Mutating a minibinder against a bacterial HTH merR-type domain-containing protein

The target was an HTH merR-type domain-containing protein from bacteria.

Target sequence: MKSFFTPKEVARIIDISYRQIQYWDKTNFIKPSYRRKSKYRLYTFTDLFQLKISKVLRKHGFSIQKLRTTIENLRKLLPQVNHPLIELTFLIDEHKILVFNGDVVMDEKAGESYIKFRVKNLRTEVDSIYPSVETSSFISENRVSFG

Starting binder sequence: MDENETPEERRRRETEEEILRLHERAWRARNRYENAAAEAGGDDEDDPELNRLFREALSAKSEYSDLADRYIEENQ

The predicted pose of the binder on its target:
């Protein structure tokens, strides 16, 4: 899978405007983890996940202030987890973040207000837009064999 | 602790540990670049040392990502 994403690729995957991405960078909300002054603005998969969470929570009515607090808390939480990010599922509401290793079957009695974010789902979305070598390679090899 | 662990469970655990080590290694490489840029007074795109540290940070992150991808594919 891709390790780095340009702002244009982020816009395509997350389905937010390029202007929104630039605004969140300028206001120090979600910045590309790897950047050079004028040459490189590279978002990681972790950055992409924060953008996905932010888009979804905004759609569910989170204020900008609540959103910033939530992402800040997520960033503080991630180093405390002794499992690979891709294996995690996050349950998020207006007050807290719960983290689980693996998928979570939500009990309606316990999780009625939570929004579920399974990290693997974002991986699947990325792969559908930027497929791995298998699908793209088959088509490309038939056309690139000229040389 | 390992007396009930199958060979496959051991392999999975060892791969998870390697993923975490690569994650820490990538984090340290990123910090080396950021600290060097701060000491230099900012990001000079013509500075060979900053360019080297930046490329090392990207390489370490890619190595982590590649192993994490293989782990997920193998455990589907």
């Amino acid at each position: 899978m891709k390790s780095f994403f340009t702002p244009k690729e982020v816009a395509r995957i997350i389905d937010i405007s390029y202007r929104q991405i630039q605004y969140w960078d300028k206001t120090n909300f979600i910045k590309p983890s790897y950047r050079r002054k004028s040459k490189y603005r590279l978002y990681t998969f972790t950055d992409l996940f924060q953008l996905k969470i932010s888009k979804v929570l905004r759609k569910h009515g989170f204020s900008i202030q609540k959103l910033r607090t939530t992402i800040e808390n997520l960033r503080k939480l991630l180093p405390q987890v002794n499992h690979p990010l891709i294996e995690l599922t996050f349950l998020i509401d207006e007050h807290k973040i719960l983290v689980f290793n693996g998928d979570v079957v939500m009990d309606e009695k316990a999780g009625e207000s939570y929004i579920k974010f399974r990290v693997k789902n974002l991986r699947t979305e990325v792969d559908s837009i930027y497929p791995s070598v298998e699908t793209s390679s088959f088509i490309s090899e038939n056309r690139v064999s000229f040389g | 602790m390992d007396e009930n662990e199958t060979p496959e469970e051991r392999r999975r655990r060892e791969t998870e540990e390697e993923i975490l080590r690569l994650h820490e290694r990538a984090w340290r490489a990123r910090n080396r670049y950021e600290n060097a840029a701060a000491e230099a007074g900012g990001d000079d795109e013509d500075d060979p040392e900053l360019n080297r540290l930046f490329r090392e940070a990207l390489s370490a992150k890619s190595e982590y990502s590649d192993l994490a991808d293989r782990y997920i594919e193998e455990n589907q």

None of these binders was made or tested; all structures and outcomes were computed.

Step 1 made the mutation L50→I in helix 2 of the binder, where the leucine only grazed target R36. Predicted binding was weaker than for the starting design, which remained the current lead. The variant could not be placed reliably on the target. So slight a contact hardly explained this; isoleucine branches close to the backbone and may have suited the helix less well.

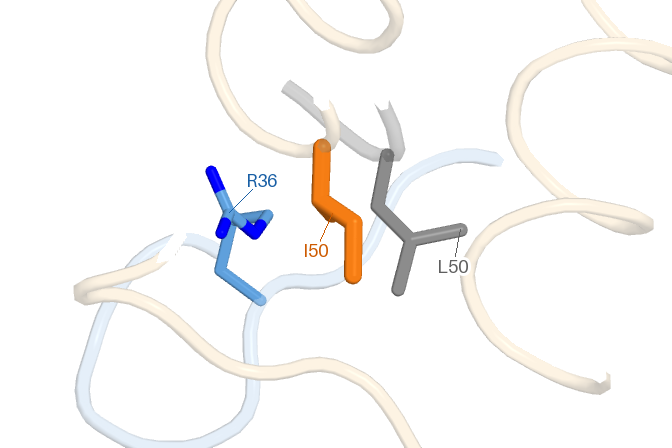
Binder mutation L50→I near target R36, with the old side chain in gray, the new one in orange and the target residue in blue. Only one of the repeated predictions is pictured each time, with dashes for its possible hydrogen bonds; a bond that most other predictions lack is treated as absent in the text.

Step 2 combined L58→V and D69→E in helix 2. Binder L58 had packed against target F4, Y34 and L42, while D69 lay against target M1 and hydrogen-bonded to its backbone. The pair ranked worse, had no dependable bound position and was dropped. The shorter valine may have left the hydrophobic patch underfilled, although its effect could not be separated from that of the longer acid.

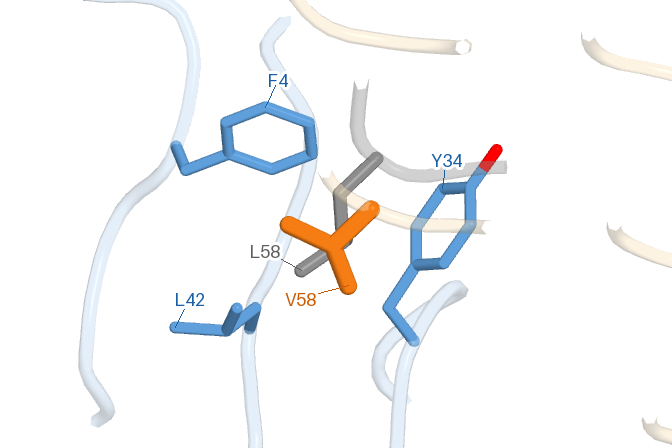
L58→V beside target F4, Y34 and L42.

Step 3 introduced D44→T in the binder's loop and Y64→K in helix 2. The backbone of D44 had hydrogen-bonded to target R36, and Y64 had no consistent target contact. The variant was predicted to bind far worse and was set aside, its placement uncertain. Threonine might have reshaped the loop, or lysine might have removed useful aromatic packing. Both also made the binder less negative, a possible drawback at a site rich in arginine and lysine.

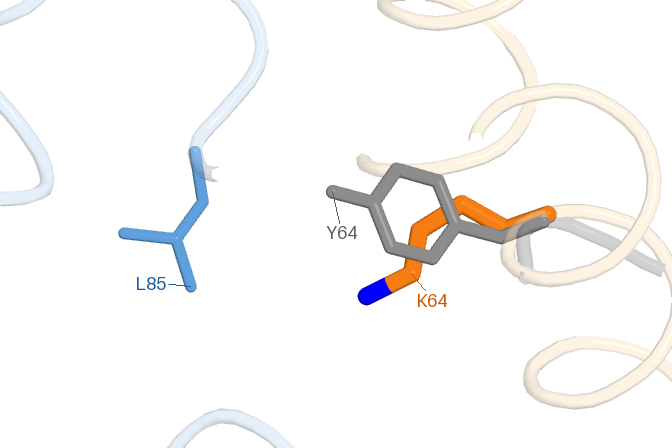
Y64→K near target L85, with the variant laid onto the earlier design's pose.

Step 4 tried I72→V near the end of helix 2, where the isoleucine rested against target I86. The modelled interface improved, and the variant became the current lead. Valine kept the contact with I86 and also packed against target R123. Losing one carbon may have let this end of the helix settle more comfortably while staying hydrophobic.

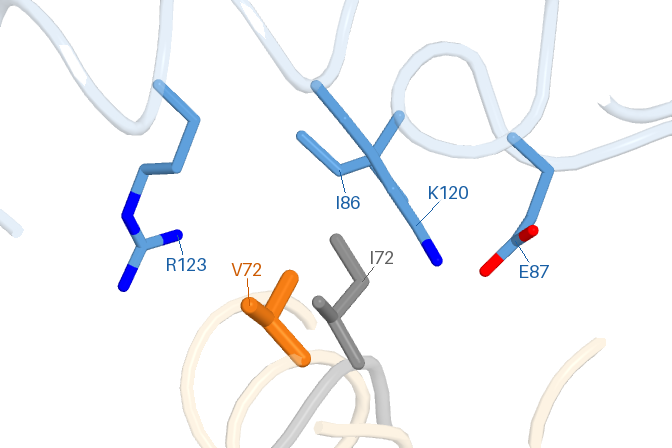
I72→V among target I86, E87, K120 and R123.

Step 5 paired E34→Q in helix 1 with N51→A in helix 2. Binder E34 had only brushed target S33, whereas N51 hydrogen-bonded to target R36. The combination was computed to be strongly unfavorable and was not kept. Q34 gained a hydrogen bond to the backbone of target S33, but A51 scarcely reached R36. Binder Y33 also lost its bond to R36, and binder E45 lost its bond to the target K37 backbone and its packing on K39. Alanine has no polar side chain, so a plausible reading was that N51 had helped hold R36 and its loop in position.

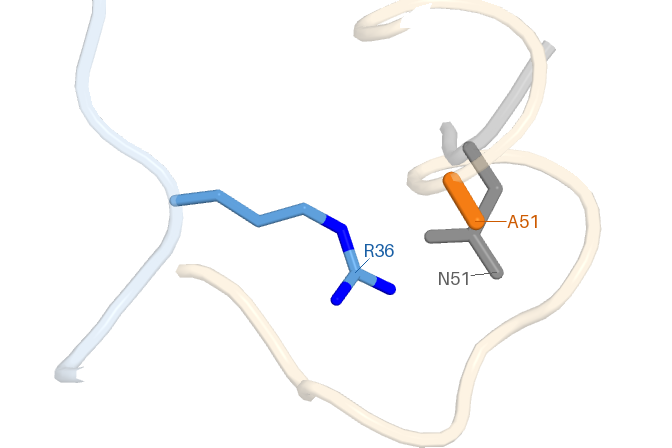
N51→A next to target R36.

Step 6 made E45→N and L58→F. In the binder's loop, E45 had lain along target K37, S38 and K39, hydrogen-bonding to their backbone and to the S38 side chain. L58 had covered target F4, Y34 and L42. Predicted binding was much weaker, and both mutations were discarded. No trustworthy complex emerged. Asparagine may have lacked the reach and charge to hold the target loop, and phenylalanine may have crowded the hydrophobic patch.

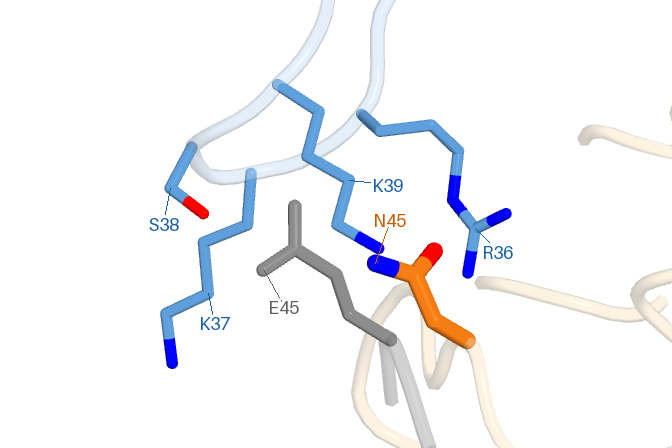
E45→N with target R36, K37, S38 and K39, the variant laid onto the earlier design's pose.

In step 7, I19→M came with K61→P. Binder I19, in helix 1, had marginal contact with target P84, and K61, in helix 2, packed against target F4, Y34 and T44. This variant ranked far worse than the current lead and had no well-defined pose. Proline was the likelier cause, since it lacks the backbone NH that a helix relies on, but the methionine was not tested alone.

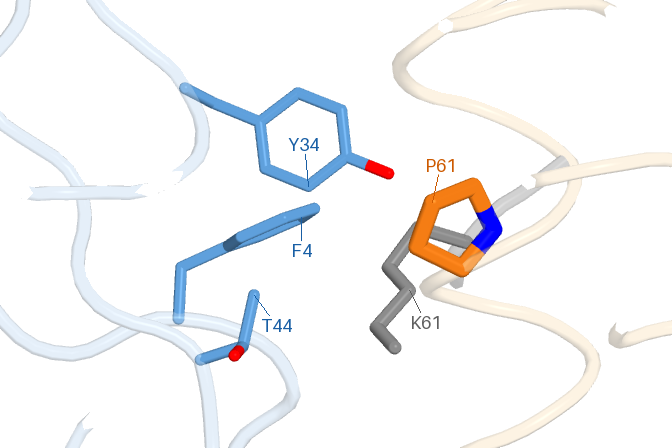
K61→P by target F4, Y34 and T44, with the variant overlaid on the earlier design's pose.

Step 8 tested D43→R with K61→S. Binder D43 had packed against target R36 and K37, forming a salt bridge with the former and a hydrogen bond to the backbone of the latter. K61 had lain across target F4, Y34 and T44. The modelled interface deteriorated sharply, and the current lead stood. With the variant's position unresolved, the reasons were conjecture: an arginine at 43 could repel R36, and serine would cover much less surface than lysine.

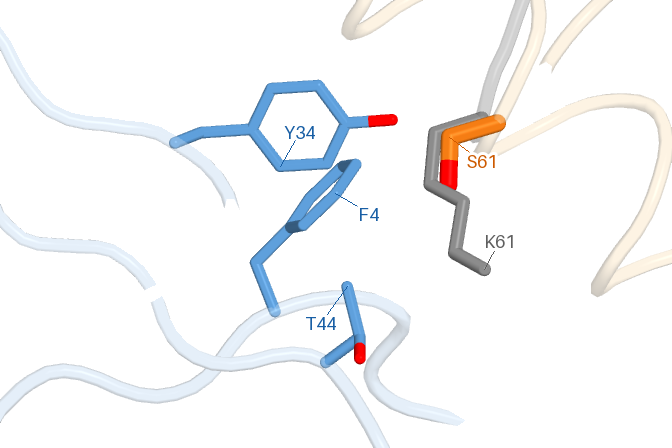
K61→S facing target F4, Y34 and T44.

Step 9 shortened an acid in helix 1 with E16→D. The glutamate had packed against target P84. The change was computed to be unfavorable and was left behind. Aspartate made no lasting target contact, and packing was also lost between binder R30 and A57 and target Y34, and between binder F54 and target Y40. The longer side chain perhaps helped set the angle of the whole binder.

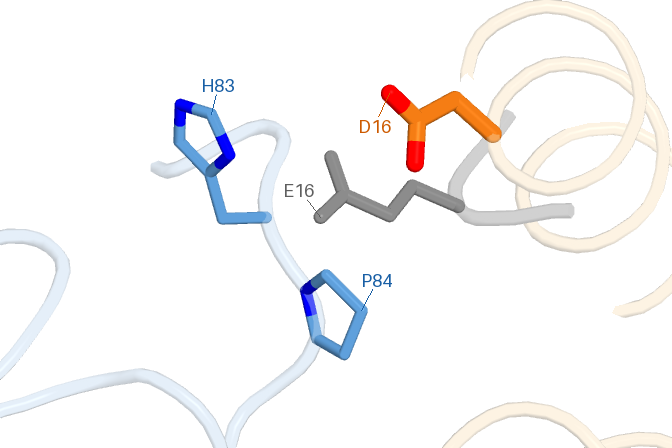
E16→D near target H83 and P84.

Step 10 was Y71→Q, at a helix 2 tyrosine that both leaned on and hydrogen-bonded to target E87. The binder was predicted to bind much worse, so tyrosine stayed. Glutamine had no persistent contact with the target. Although it can form hydrogen bonds, it probably lacked the reach and broad, rigid surface of the ring.

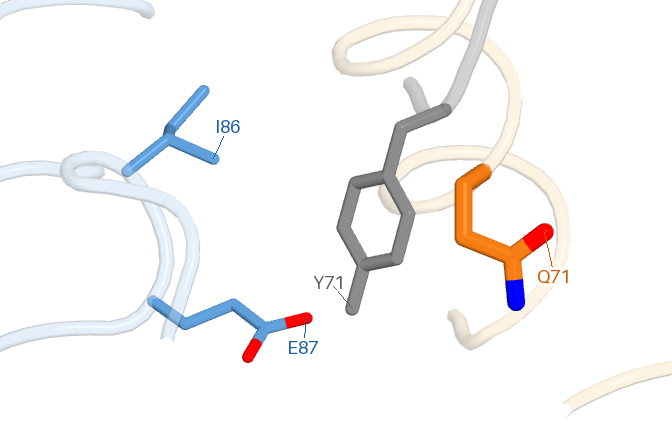
Y71→Q alongside target I86 and E87.

Step 11 made F54→I in helix 2, where the phenylalanine nestled among target Y34, R35, R36 and Y40. Predicted binding became far weaker, and the mutation was rejected. The variant found no convincing seat on the target. Hydrophobicity alone seemed insufficient here; a flat ring likely fitted the tyrosines and the long arginine side chains better than a branched aliphatic group did.

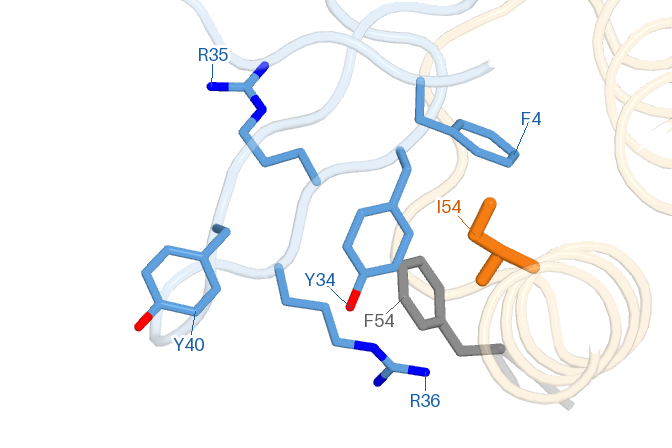
F54→I among target F4, Y34, R35, R36 and Y40.

Step 12 joined E45→Q to L50→F. Binder E45 had hydrogen-bonded along target K37, S38 and K39, and L50 had lightly touched target R36. The pair ranked far worse, could not be positioned with confidence and was dropped. Glutamine keeps the length of glutamate but not its charge, which suggested that the carboxylate mattered. The bulky ring at position 50 could also have been responsible.

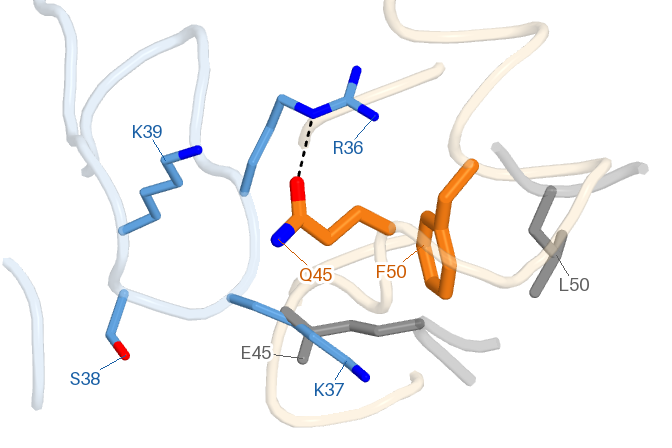
E45→Q and L50→F with target R36, K37, S38 and K39.

Step 13 changed the binder's loop through D43→Y and E45→A. D43 had supplied a salt bridge to target R36, and E45 the hydrogen bonds to target K37, S38 and K39. Together the mutations were computed to be highly unfavorable, and neither was retained. The bound arrangement was unclear. Removing both carboxylates presumably cost much of the loop's attraction to this basic stretch of the target.

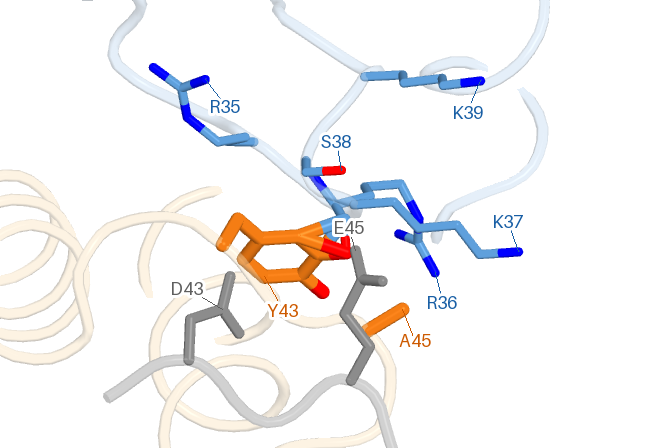
E45→A and D43→Y beside target R35, R36, K37, S38 and K39.

Step 14 brought K61→H and D69→N into helix 2. K61 had packed against target F4, Y34 and T44. In the current lead, D69 touched target M1, hydrogen-bonded to its backbone and formed a salt bridge with target R123. Predicted binding was far stronger, and this design, still carrying V72, became the current lead. H61 kept the lysine's packing partners and added target S3, including a hydrogen bond to its backbone. N69 held on to M1 and exchanged the salt bridge for a hydrogen bond to R123. The histidine ring may have helped by packing and bonding at once, but the gain could be assigned only to the pair.

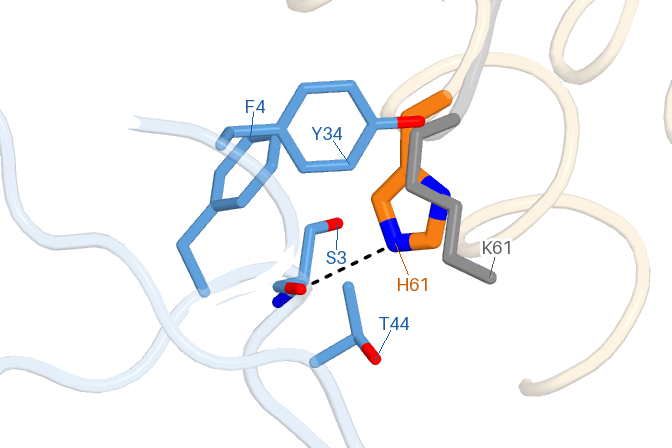
K61→H with target S3, F4, Y34 and T44.

Step 15 applied N69→Y, replacing the binder asparagine that hydrogen-bonded to target R123 and the backbone of M1. The modelled interface deteriorated, and N69 was kept. Tyrosine packed against both target residues but bonded to neither, and the binder shifted. The large ring probably needed more room than the site offered, and its packing did not seem to repay the lost hydrogen bonds.

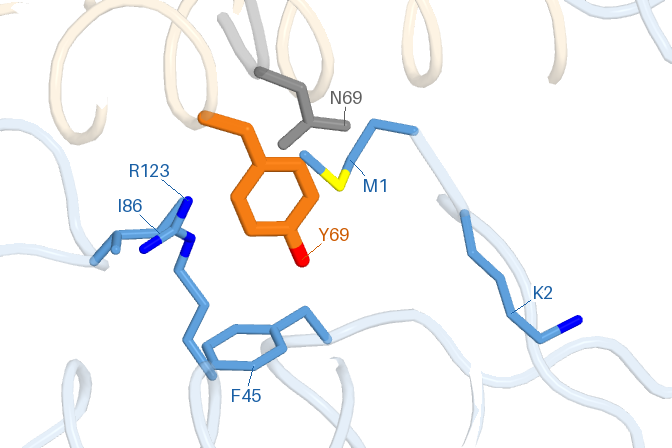
N69→Y among target M1, K2, F45, I86 and R123.

Step 16 combined H23→A in helix 1 with N69→I. Binder H23 had only skimmed target N82, while N69 bonded to target M1 and R123. The variant was predicted to bind far worse and was discarded. A23 had no stable target contact, and I69 touched M1 and R123 without hydrogen bonds. Binder H61 also lost its bond and packing with target S3, and binder V72 lost contact with R123. This fitted a preference for a small polar group at 69, though the alanine may have contributed.

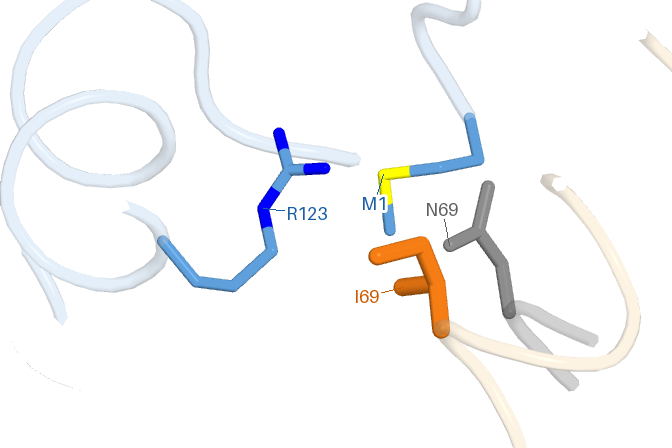
N69→I next to target M1 and R123.

Step 17 tried F54→T, at the binder ring that sat against target Y34, R35, R36 and Y40. It ranked much worse than the current lead, and no reliable bound structure was obtained. Threonine, like isoleucine earlier, is branched near the backbone and has no ring, which strengthened the inference that this site favored a broad aromatic face.

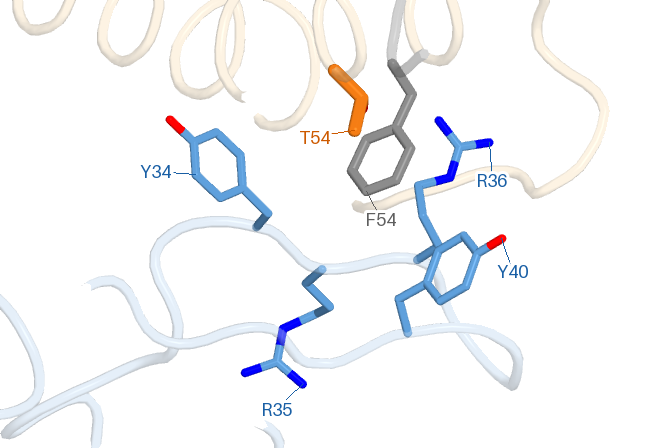
F54→T facing target Y34, R35, R36 and Y40.

Step 18 made R30→N in helix 1. The arginine had hydrogen-bonded to the backbone of target S33 and packed against target Y34. Predicted binding weakened, so arginine remained. Asparagine made the same kinds of contact with the same residues, and the contacts therefore did not explain the difference.

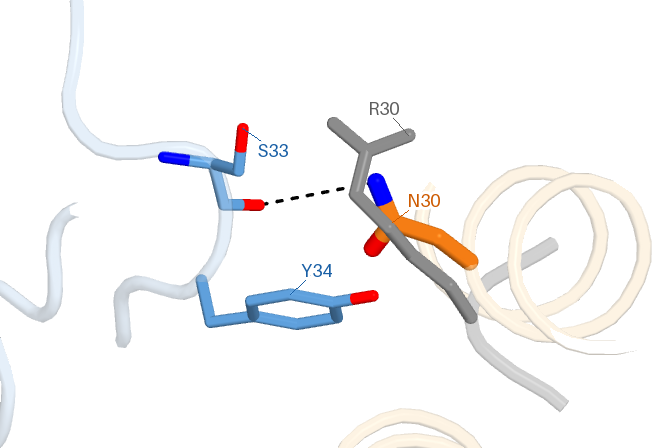
R30→N beside target S33 and Y34.

Step 19 removed a hydroxyl through Y64→F, at a binder tyrosine that by now packed against target P84. Predicted binding was essentially unchanged, and the current lead was retained. Phenylalanine still lay against P84, and a hydrogen bond appeared between binder D66 and target S3 without evident benefit. The ring seemed to be enough for the contact with proline.

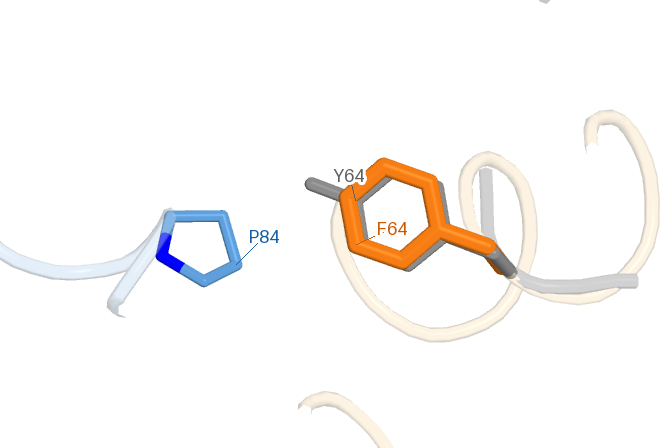
Y64→F against target P84.

The best design overall came from step 14 and carried K61→H, D69→N and I72→V. It ranked far better than the starting binder, and its interface was predicted with confidence.

Final binder sequence: MDENETPEERRRRETEEEILRLHERAWRARNRYENAAAEAGGDDEDDPELNRLFREALSAHSEYSDLANRYVEENQ

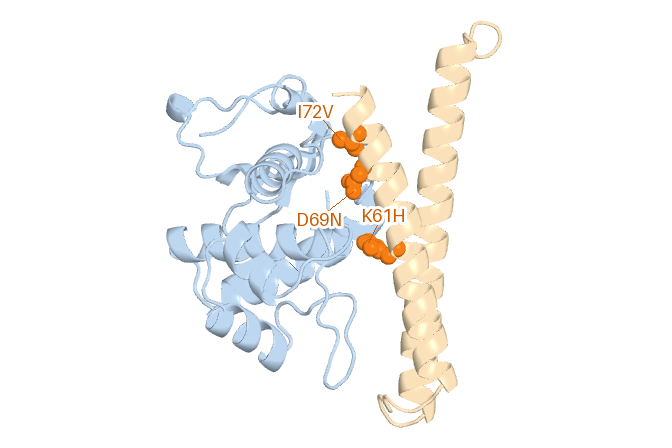
The whole final complex, with the target in pale blue, the binder in pale orange and the side chains that differ from the start as orange spheres.

Taken together, the predictions favored an acidic binder loop facing the target's basic stretch from R36 to K39. Binder D43 paired with target R36, which also hydrogen-bonded to binder Y33, N51 and the backbone of D44, while binder E45 bonded to target S38 and K39. Next to this polar network, the favored designs had an aromatic ring at binder position 54, against target Y34, R35, R36 and Y40, and a leucine at 58, over target F4, Y34 and L42. The case for F54 rested on single mutations, whereas positions 43, 44, 45, 51 and 58 were changed only alongside another position.

Further along binder helix 2, the predictions favored histidine at 61 together with asparagine at 69, both hydrogen-bonding to the backbone of the target's N-terminal segment. They also favored tyrosine at 71 and the compact valine at 72, while tyrosine and phenylalanine served about equally at 64. In helix 1, the long side chains of E16 and R30 ranked above shorter replacements. The changes to avoid, by these predictions, were removing or reversing the loop's negative charges, giving up the hydrogen bond at 51, losing the rings at 54 or 71, replacing L50 with isoleucine, putting proline into helix 2, and trading the hydrogen bonds at 69 for bulk.